Researcher: The target is the flagellar FliJ protein from an unclassified Armatimonadota bacterium.

Target sequence: MAKFKFRLETVRKVRDRAREDAKREYLEAIARRVQAEAERDEIQKRLAAIASFPARDITDRFSQDAMILRLTDDVSSQETVISILLIEEDEARRAYLQARQDAEAIERLREKRHAEWLAEEDRLENLALDEWATQRRWA

Starting nanobody, numbered sequentially along the chain: QVQLVESGGGLVQAGGSLRLSCAASGITSNIYGGAWYRQDPGKQRALVARITSKGYTVYDDSVKGRFTISRDNAKNTVHLQMNSLKPEDTAVYYCNAVFLELNRAYWGQGTQVTVSS

Modelled complex:
């Protein structure tokens, strides 16, 4: 029996690989952003805890203020990290959506070609049956 | 200790060009994302341009078409090419860089850009 052959099968496989690669990059970008947000949140919790303790004397107050300043800078630094990771995530998302659309388009074309091939196989089979029936009528 | 060093600022006539450079020292990791900010007297720092690790850029509307941010991974530097300079561009310009391996962002000390009429 003849088998369906899709002329763009190599293109389809390349697009499937590109889709999977883009998906992996997108998921990795999400993970980096989520981790950075968790780290920012932990720093904020430490900042709130330190800010709630009363200083015992002037030396403790200087130490507390120094730590508050440092943790405040750490939060600001982490917000900048998060802002860059959000940009990278958005670009990875767009790349994945485009790769997914490209892969889906070629898959739809493959389905169309397969259906056309099946219809042609049915047409050829019916012509053979009609020719056999016509020949027997004259016999 | 990680330090960002800006260079390339100075005095230039309107219509002229300057190229700002920002180099990281005290670290071997590449700059993941870089940016240039400006600060006017009595104001907060404002974003001028940003570039990501994959080269995507964002510009303030006032500098689009005149300024170009770029990066050189081999030299671990970020640059701002400033063309068609106007007196309104006069400010202190600061480099800001993110290092993903350190999970931190750093600021430079700033470089003065002055554009005369």
């Amino acid at each position: 029996m003849a088998k369906f052959k899709f002329r763009l099968e190599t293109v389809r496989k390349v697009r499937d690989r590109a889709r999977e690669d883009a998906k992996r990059e997108y998921l990795e970008a999400i993970a980096r952003r989520v981790q950075a947000e968790a780290e920012r949140d932990e720093i904020q919790k430490r900042l709130a805890a330190i800010a709630s303790f009363p200083a015992r004397d002037i030396t403790d107050r200087f130490s507390q203020d120094a730590m508050i300043l440092r943790l405040t800078d750490d939060v600001s630094s982490q917000e900048t990290v998060i802002s860059i990771l959000l940009i990278e995530e958005d670009e990875a998302r767009r790349a994945y959506l485009q790769a997914r659309q490209d892969a889906e388009a070629i898959e739809r074309l493959r389905e169309k070609r397969h259906a056309e091939w099946l219809a042609e196989e049915d047409r050829l089979e019916n012509l053979a049956l009609d020719e056999w029936a016509t020949q027997r009528r004259w016999a | 200790q990680v330090q960002l060093v800006e260079s390339g600022g100075g005095l230039v006539q309107a219509g002229g060009s300057l190229r700002l450079s920002c180099a990281a020292s005290g670290i071997t990791s590449n700059i993941y994302g870089g940016a240039w900010y400006r600060q006017d007297p009595g104001k907060q720092r404002a974003l001028v341009a940003r570039i990501t690790s994959k080269g995507y850029t964002v510009y303030d509307d006032s500098v689009k078409g005149r300024f170009t941010i770029s990066r050189d991974n081999a030299k671990n530097t970020v640059h701002l090419q400033m063309n068609s300079l106007k007196p309104e561009d006069t400010a202190v310009y600061y480099c800001n860089a993110v290092f993903l391996e350190l999970n931190r962002a750093y600021w430079g000390q700033g470089t003065q850009v002055t554009v005369s009429s």

Modeller: The structures and binding effects here are plausible, but all are computed rather than measured.

Researcher: What does G33I in the binder's CDR1 do?

Modeller: It scores far below the parent, our starting sequence. Glycine only grazes target I84, and with isoleucine the binder cannot be placed reliably. There may be too little room here for a branched side chain.

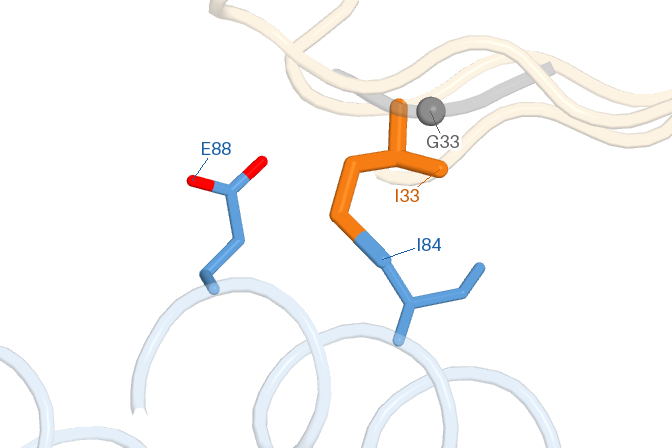
G33I beside target I84 and E88, with the old residue in gray, the new one in orange and the target's residues in blue. In every panel, a dashed line is a polar contact in that particular model; the text follows the consensus of the predictions, so the two can differ.

Researcher: How does T52N in CDR2 fare?

Modeller: This design scores below the parent. Threonine rests against target I87 and E88 and hydrogen-bonds to E88, while asparagine yields no dependable pose. Asparagine can form hydrogen bonds too, but it lacks threonine's methyl group, so it may be a poorer neighbour for the nonpolar I87.

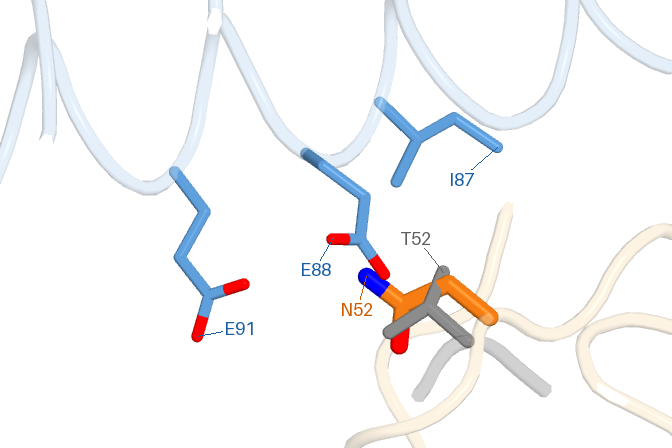
T52N with target I87, E88 and E91.

Researcher: And Y56T, in the same loop?

Modeller: It scores about level with the parent and is not kept. Tyrosine lies against target E91, and threonine retains that contact while adding a hydrogen bond to it. Nearby, a hydrogen bond to target E88 passes from binder T52 to Y32. The aromatic ring appears dispensable.

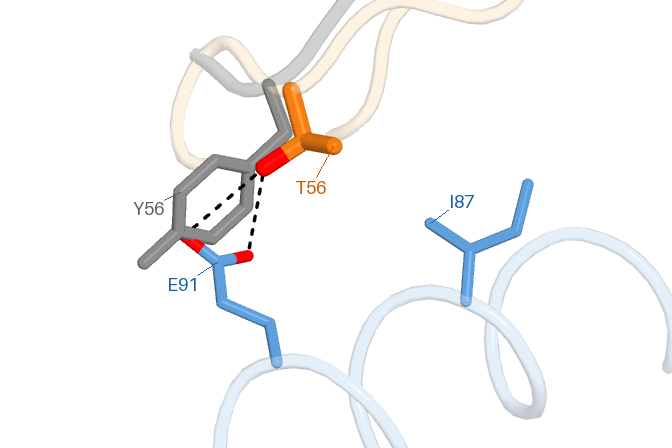
Y56T with target I87 and E91.

Researcher: What happens with T52P?

Modeller: The design roughly ties with the parent, so threonine stays. Proline keeps the packing against target I87 but gives up threonine's contacts with E88. Binder S53 also loses a hydrogen bond to E88, while binder Y32 gains one, and binder Y56 shifts from target E91 to I87 and D90. A compact side chain that covers I87 may be enough when its neighbours can adjust.

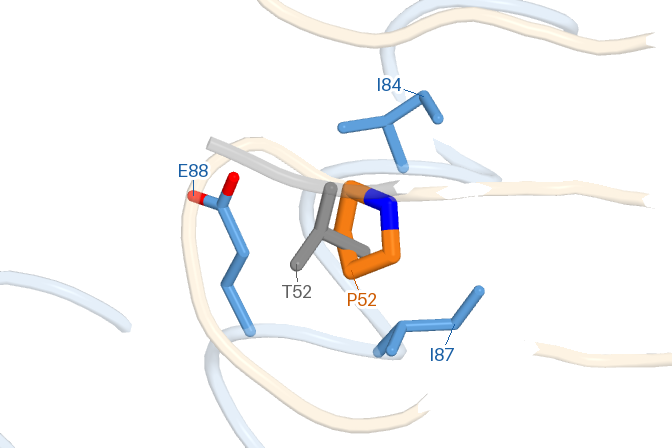
T52P with target I84, I87 and E88.

Researcher: What about R50F, also in CDR2?

Modeller: That scores below the parent. Arginine packs against target I84, presumably through the nonpolar part of its flexible chain. With phenylalanine the binder's placement is uncertain, leaving no new contacts to compare. A broad, rigid ring may fit poorly, even beside a hydrophobic partner.

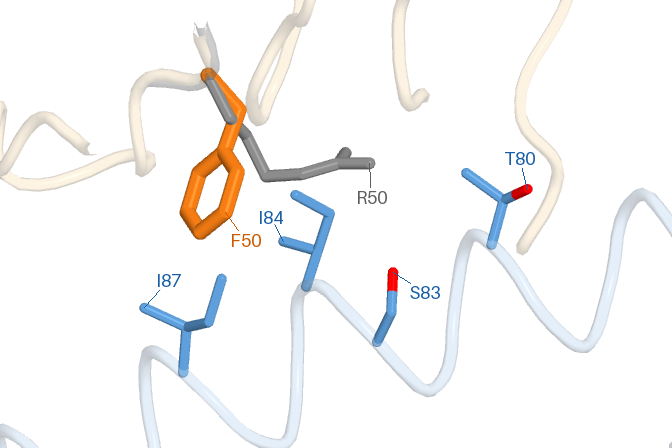
R50F laid onto the parent's pose, with target T80, S83, I84 and I87.

Researcher: How does Y56Q compare?

Modeller: It comes out about even with the parent and is set aside. Glutamine leans on target E91 as tyrosine does. Binder T52 picks up target I84, and its hydrogen bond to E88 again passes to binder Y32. Exchanging these neutral side chains beside E91 seems to matter little.

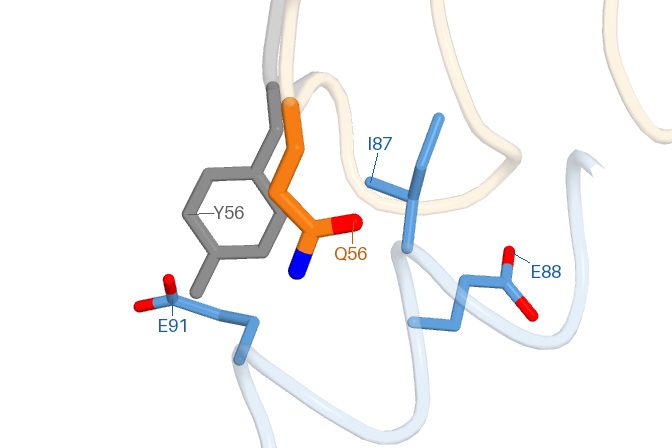
Y56Q with target I87, E88 and E91.

Researcher: What does N103Y do in CDR3?

Modeller: It scores above the parent and becomes the new parent. Asparagine hydrogen-bonds to target E39 and Q78. Tyrosine gives up the E39 bond but lies against target R32, Q35 and A36, with a backbone hydrogen bond to Q78. Covering that helical surface with a ring probably outweighs the lost polar contact.

Other contacts shift too. Binder R50 reaches target S83, binder T52 reaches target I84, and binder Y32 takes over T52's hydrogen bond to E88, while binder A105 loses its packing with target T80.

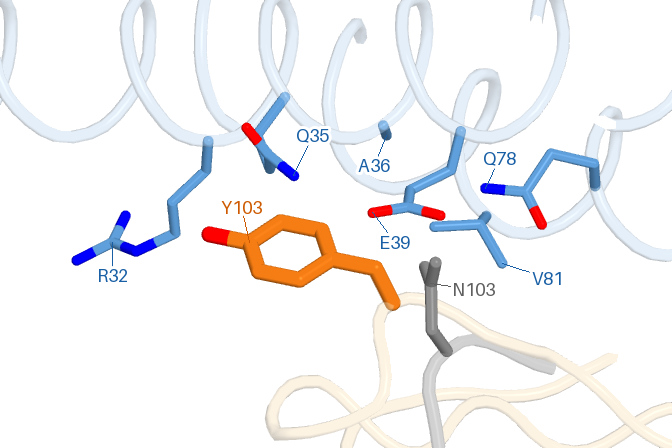
N103Y with target R32, Q35, A36, E39, Q78 and V81.

Researcher: With N103Y in place, what comes of G33L?

Modeller: The design scores far below the parent. Glycine's light touch on target I84 gives way to a complex with no trustworthy arrangement. Since leucine and isoleucine fare alike, the likely problem is bulk, wherever the side chain branches.

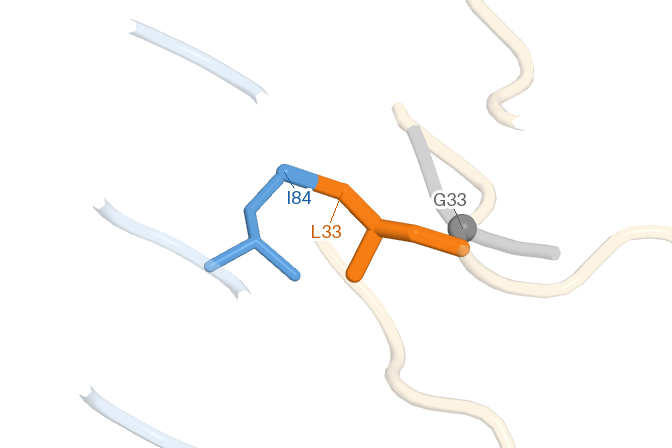
G33L with target I84.

Researcher: And V58F in CDR2?

Modeller: It scores on a par with the parent, and valine stays. Valine just brushes target I87, and phenylalanine makes no lasting contact with the target. This position seems to lie at the rim, where a larger side chain is tolerated but adds nothing.

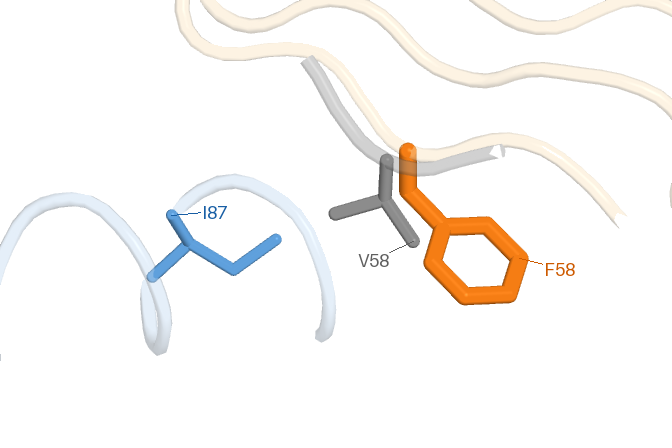
V58F with target I87.

Researcher: What is the effect of Y32S in CDR1?

Modeller: Serine scores below the parent. Tyrosine spans target I84, L85 and E88 and hydrogen-bonds to E88, whereas serine holds no consistent contact. Binder T52 and K54 gain hydrogen bonds to E88, and binder L100 meets L85, but binder R50 loses target S83 and binder N96 loses target T80. The rearrangement apparently cannot replace a residue that both covers a hydrophobic patch and bonds to the glutamate beside it.

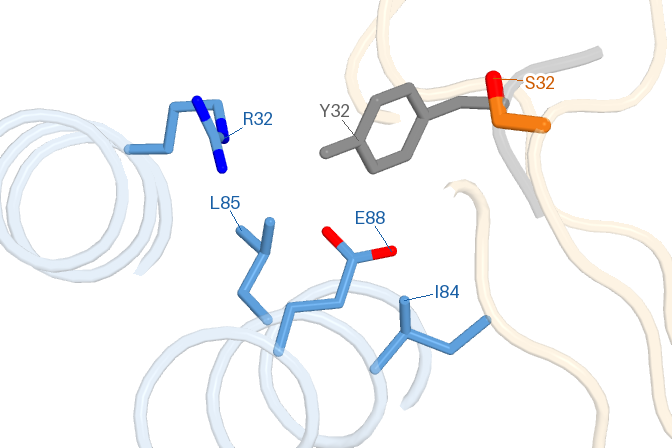
Y32S with target R32, I84, L85 and E88.

Researcher: How does Y103F turn out?

Modeller: It scores below the parent. Phenylalanine still rests on target Q35 and A36, but the packing with target R32 and the backbone hydrogen bond to Q78 are gone. Only a hydroxyl separates the two residues, so that group may help seat the ring on this partly polar surface.

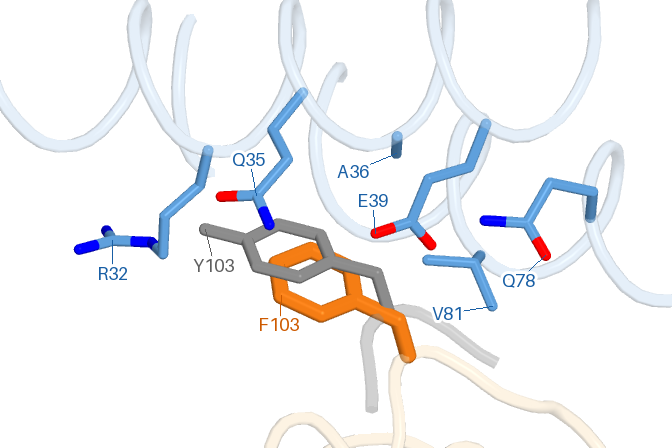
Y103F with target R32, Q35, A36, E39, Q78 and V81.

Researcher: What about T52K?

Modeller: This one scores far below the parent. Threonine now nestles among target I84, I87 and E88, and lysine leaves the binder without a reliable pose. Its positive charge could in principle pair with E88, but its length probably does not fit. Together with asparagine and proline, it suggests a site for a compact, partly nonpolar residue.

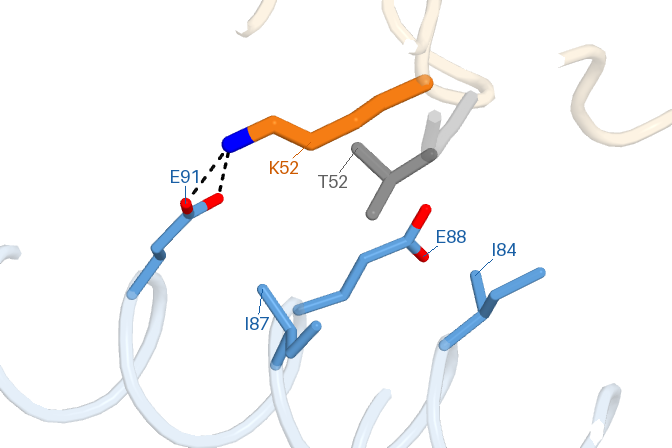
T52K with target I84, I87, E88 and E91.

Researcher: And Y103A?

Modeller: Alanine scores below the parent. It only skims target Q78 and V81, losing tyrosine's packing on target R32, Q35 and A36 and the backbone hydrogen bond. Binder R104 gains a salt bridge to target D73 and binder A105 regains target T80, but binder N96 loses T80 and binder R50 loses target S83. Neither a methyl group nor a plain ring seems able to stand in for tyrosine.

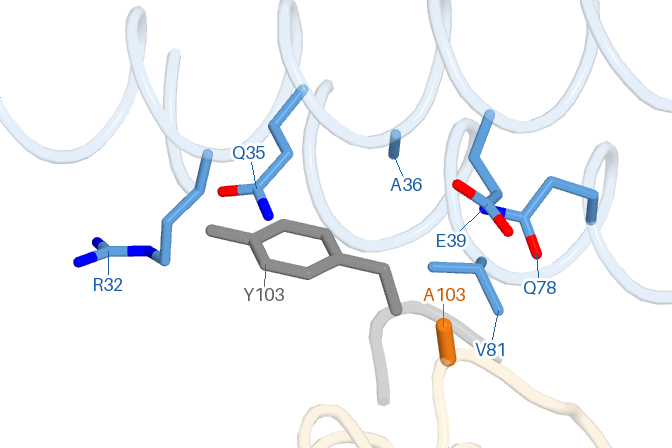
Y103A with target R32, Q35, A36, E39, Q78 and V81.

Researcher: What happens with Y56R?

Modeller: The design scores above the parent, so Y56R is carried forward with N103Y. Where tyrosine only packs against target E91, arginine also forms a salt bridge with it and lies along target I87. Binder V98 loses its packing with target I84. Because neutral threonine and glutamine bring no gain, the complementary charge is the likely benefit, perhaps helped by the long chain's contact with I87.

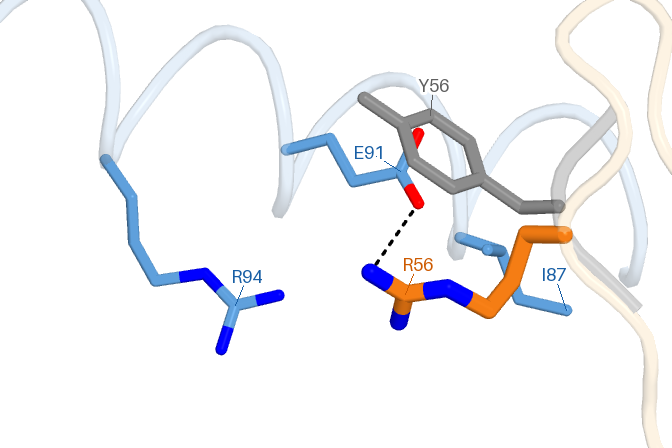
Y56R with target I87, E91 and R94.

Researcher: How does R50L fare on that parent?

Modeller: It scores above the parent and is kept. Arginine touches target S83 and I84, while leucine packs against I84 alone. Binder V98 regains I84 and lets go of target T80. A medium-sized aliphatic side chain plausibly suits I84 better than a charged one. Phenylalanine's result suggests that shape matters as well as hydrophobicity, though that edit has a different parent.

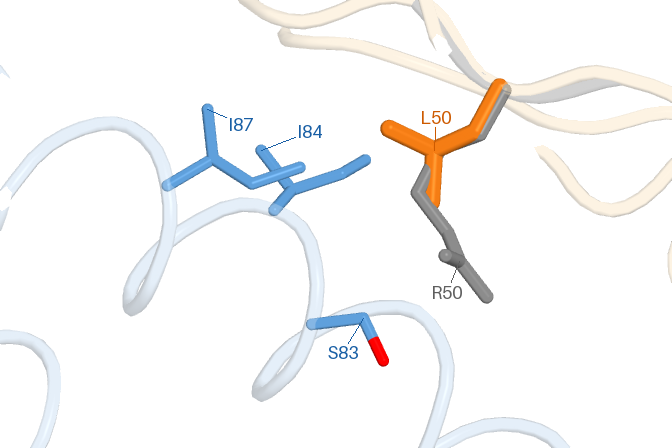
R50L with target S83, I84 and I87.

Researcher: Which design is best overall?

Modeller: R50L/Y56R/N103Y, which scores far above the start. Its interface is predicted with moderate confidence.

Final sequence: QVQLVESGGGLVQAGGSLRLSCAASGITSNIYGGAWYRQDPGKQRALVALITSKGRTVYDDSVKGRFTISRDNAKNTVHLQMNSLKPEDTAVYYCNAVFLELYRAYWGQGTQVTVSS

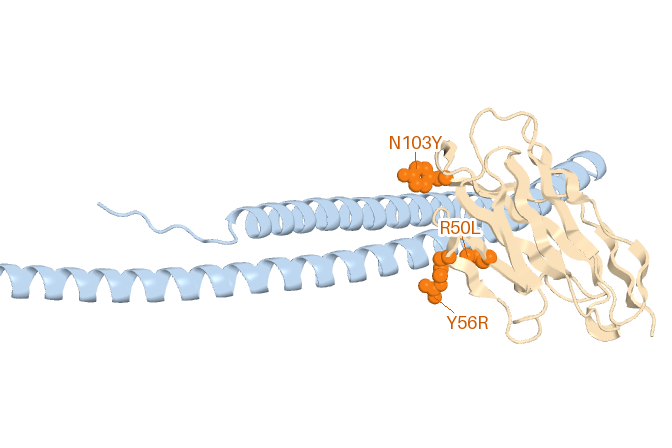
The whole final complex, with the target in pale blue, the binder in pale orange and the R50L/Y56R/N103Y side chains as orange spheres.

Researcher: What does this target want from a binder?

Modeller: The predictions favor close packing over the helical patch formed by target I84, L85 and I87, with polar partners for the adjacent E88 and E91. On the binder, that means tyrosine at 32, an aliphatic leucine at 50, a compact residue such as threonine at 52, and arginine at 56 to pair with E91. In CDR3 they favor tyrosine at 103, hydroxyl included, against target R32, Q35 and A36.

Several unedited positions also carry the modelled interface, though their preferences are untested. Binder S53 hydrogen-bonds to target E88, and binder V98 covers target V81 and I84. Binder Y37, N96, A105 and W107 supply hydrogen bonds around target S77 and T80. Salt bridges link binder R45 to target D73, and binder R104 to target E39 and D74.

For predicted binding, the binder changes to avoid are bulk in place of G33, lysine or asparagine at 52, phenylalanine at 50, and trimming the tyrosine at either 32 or 103.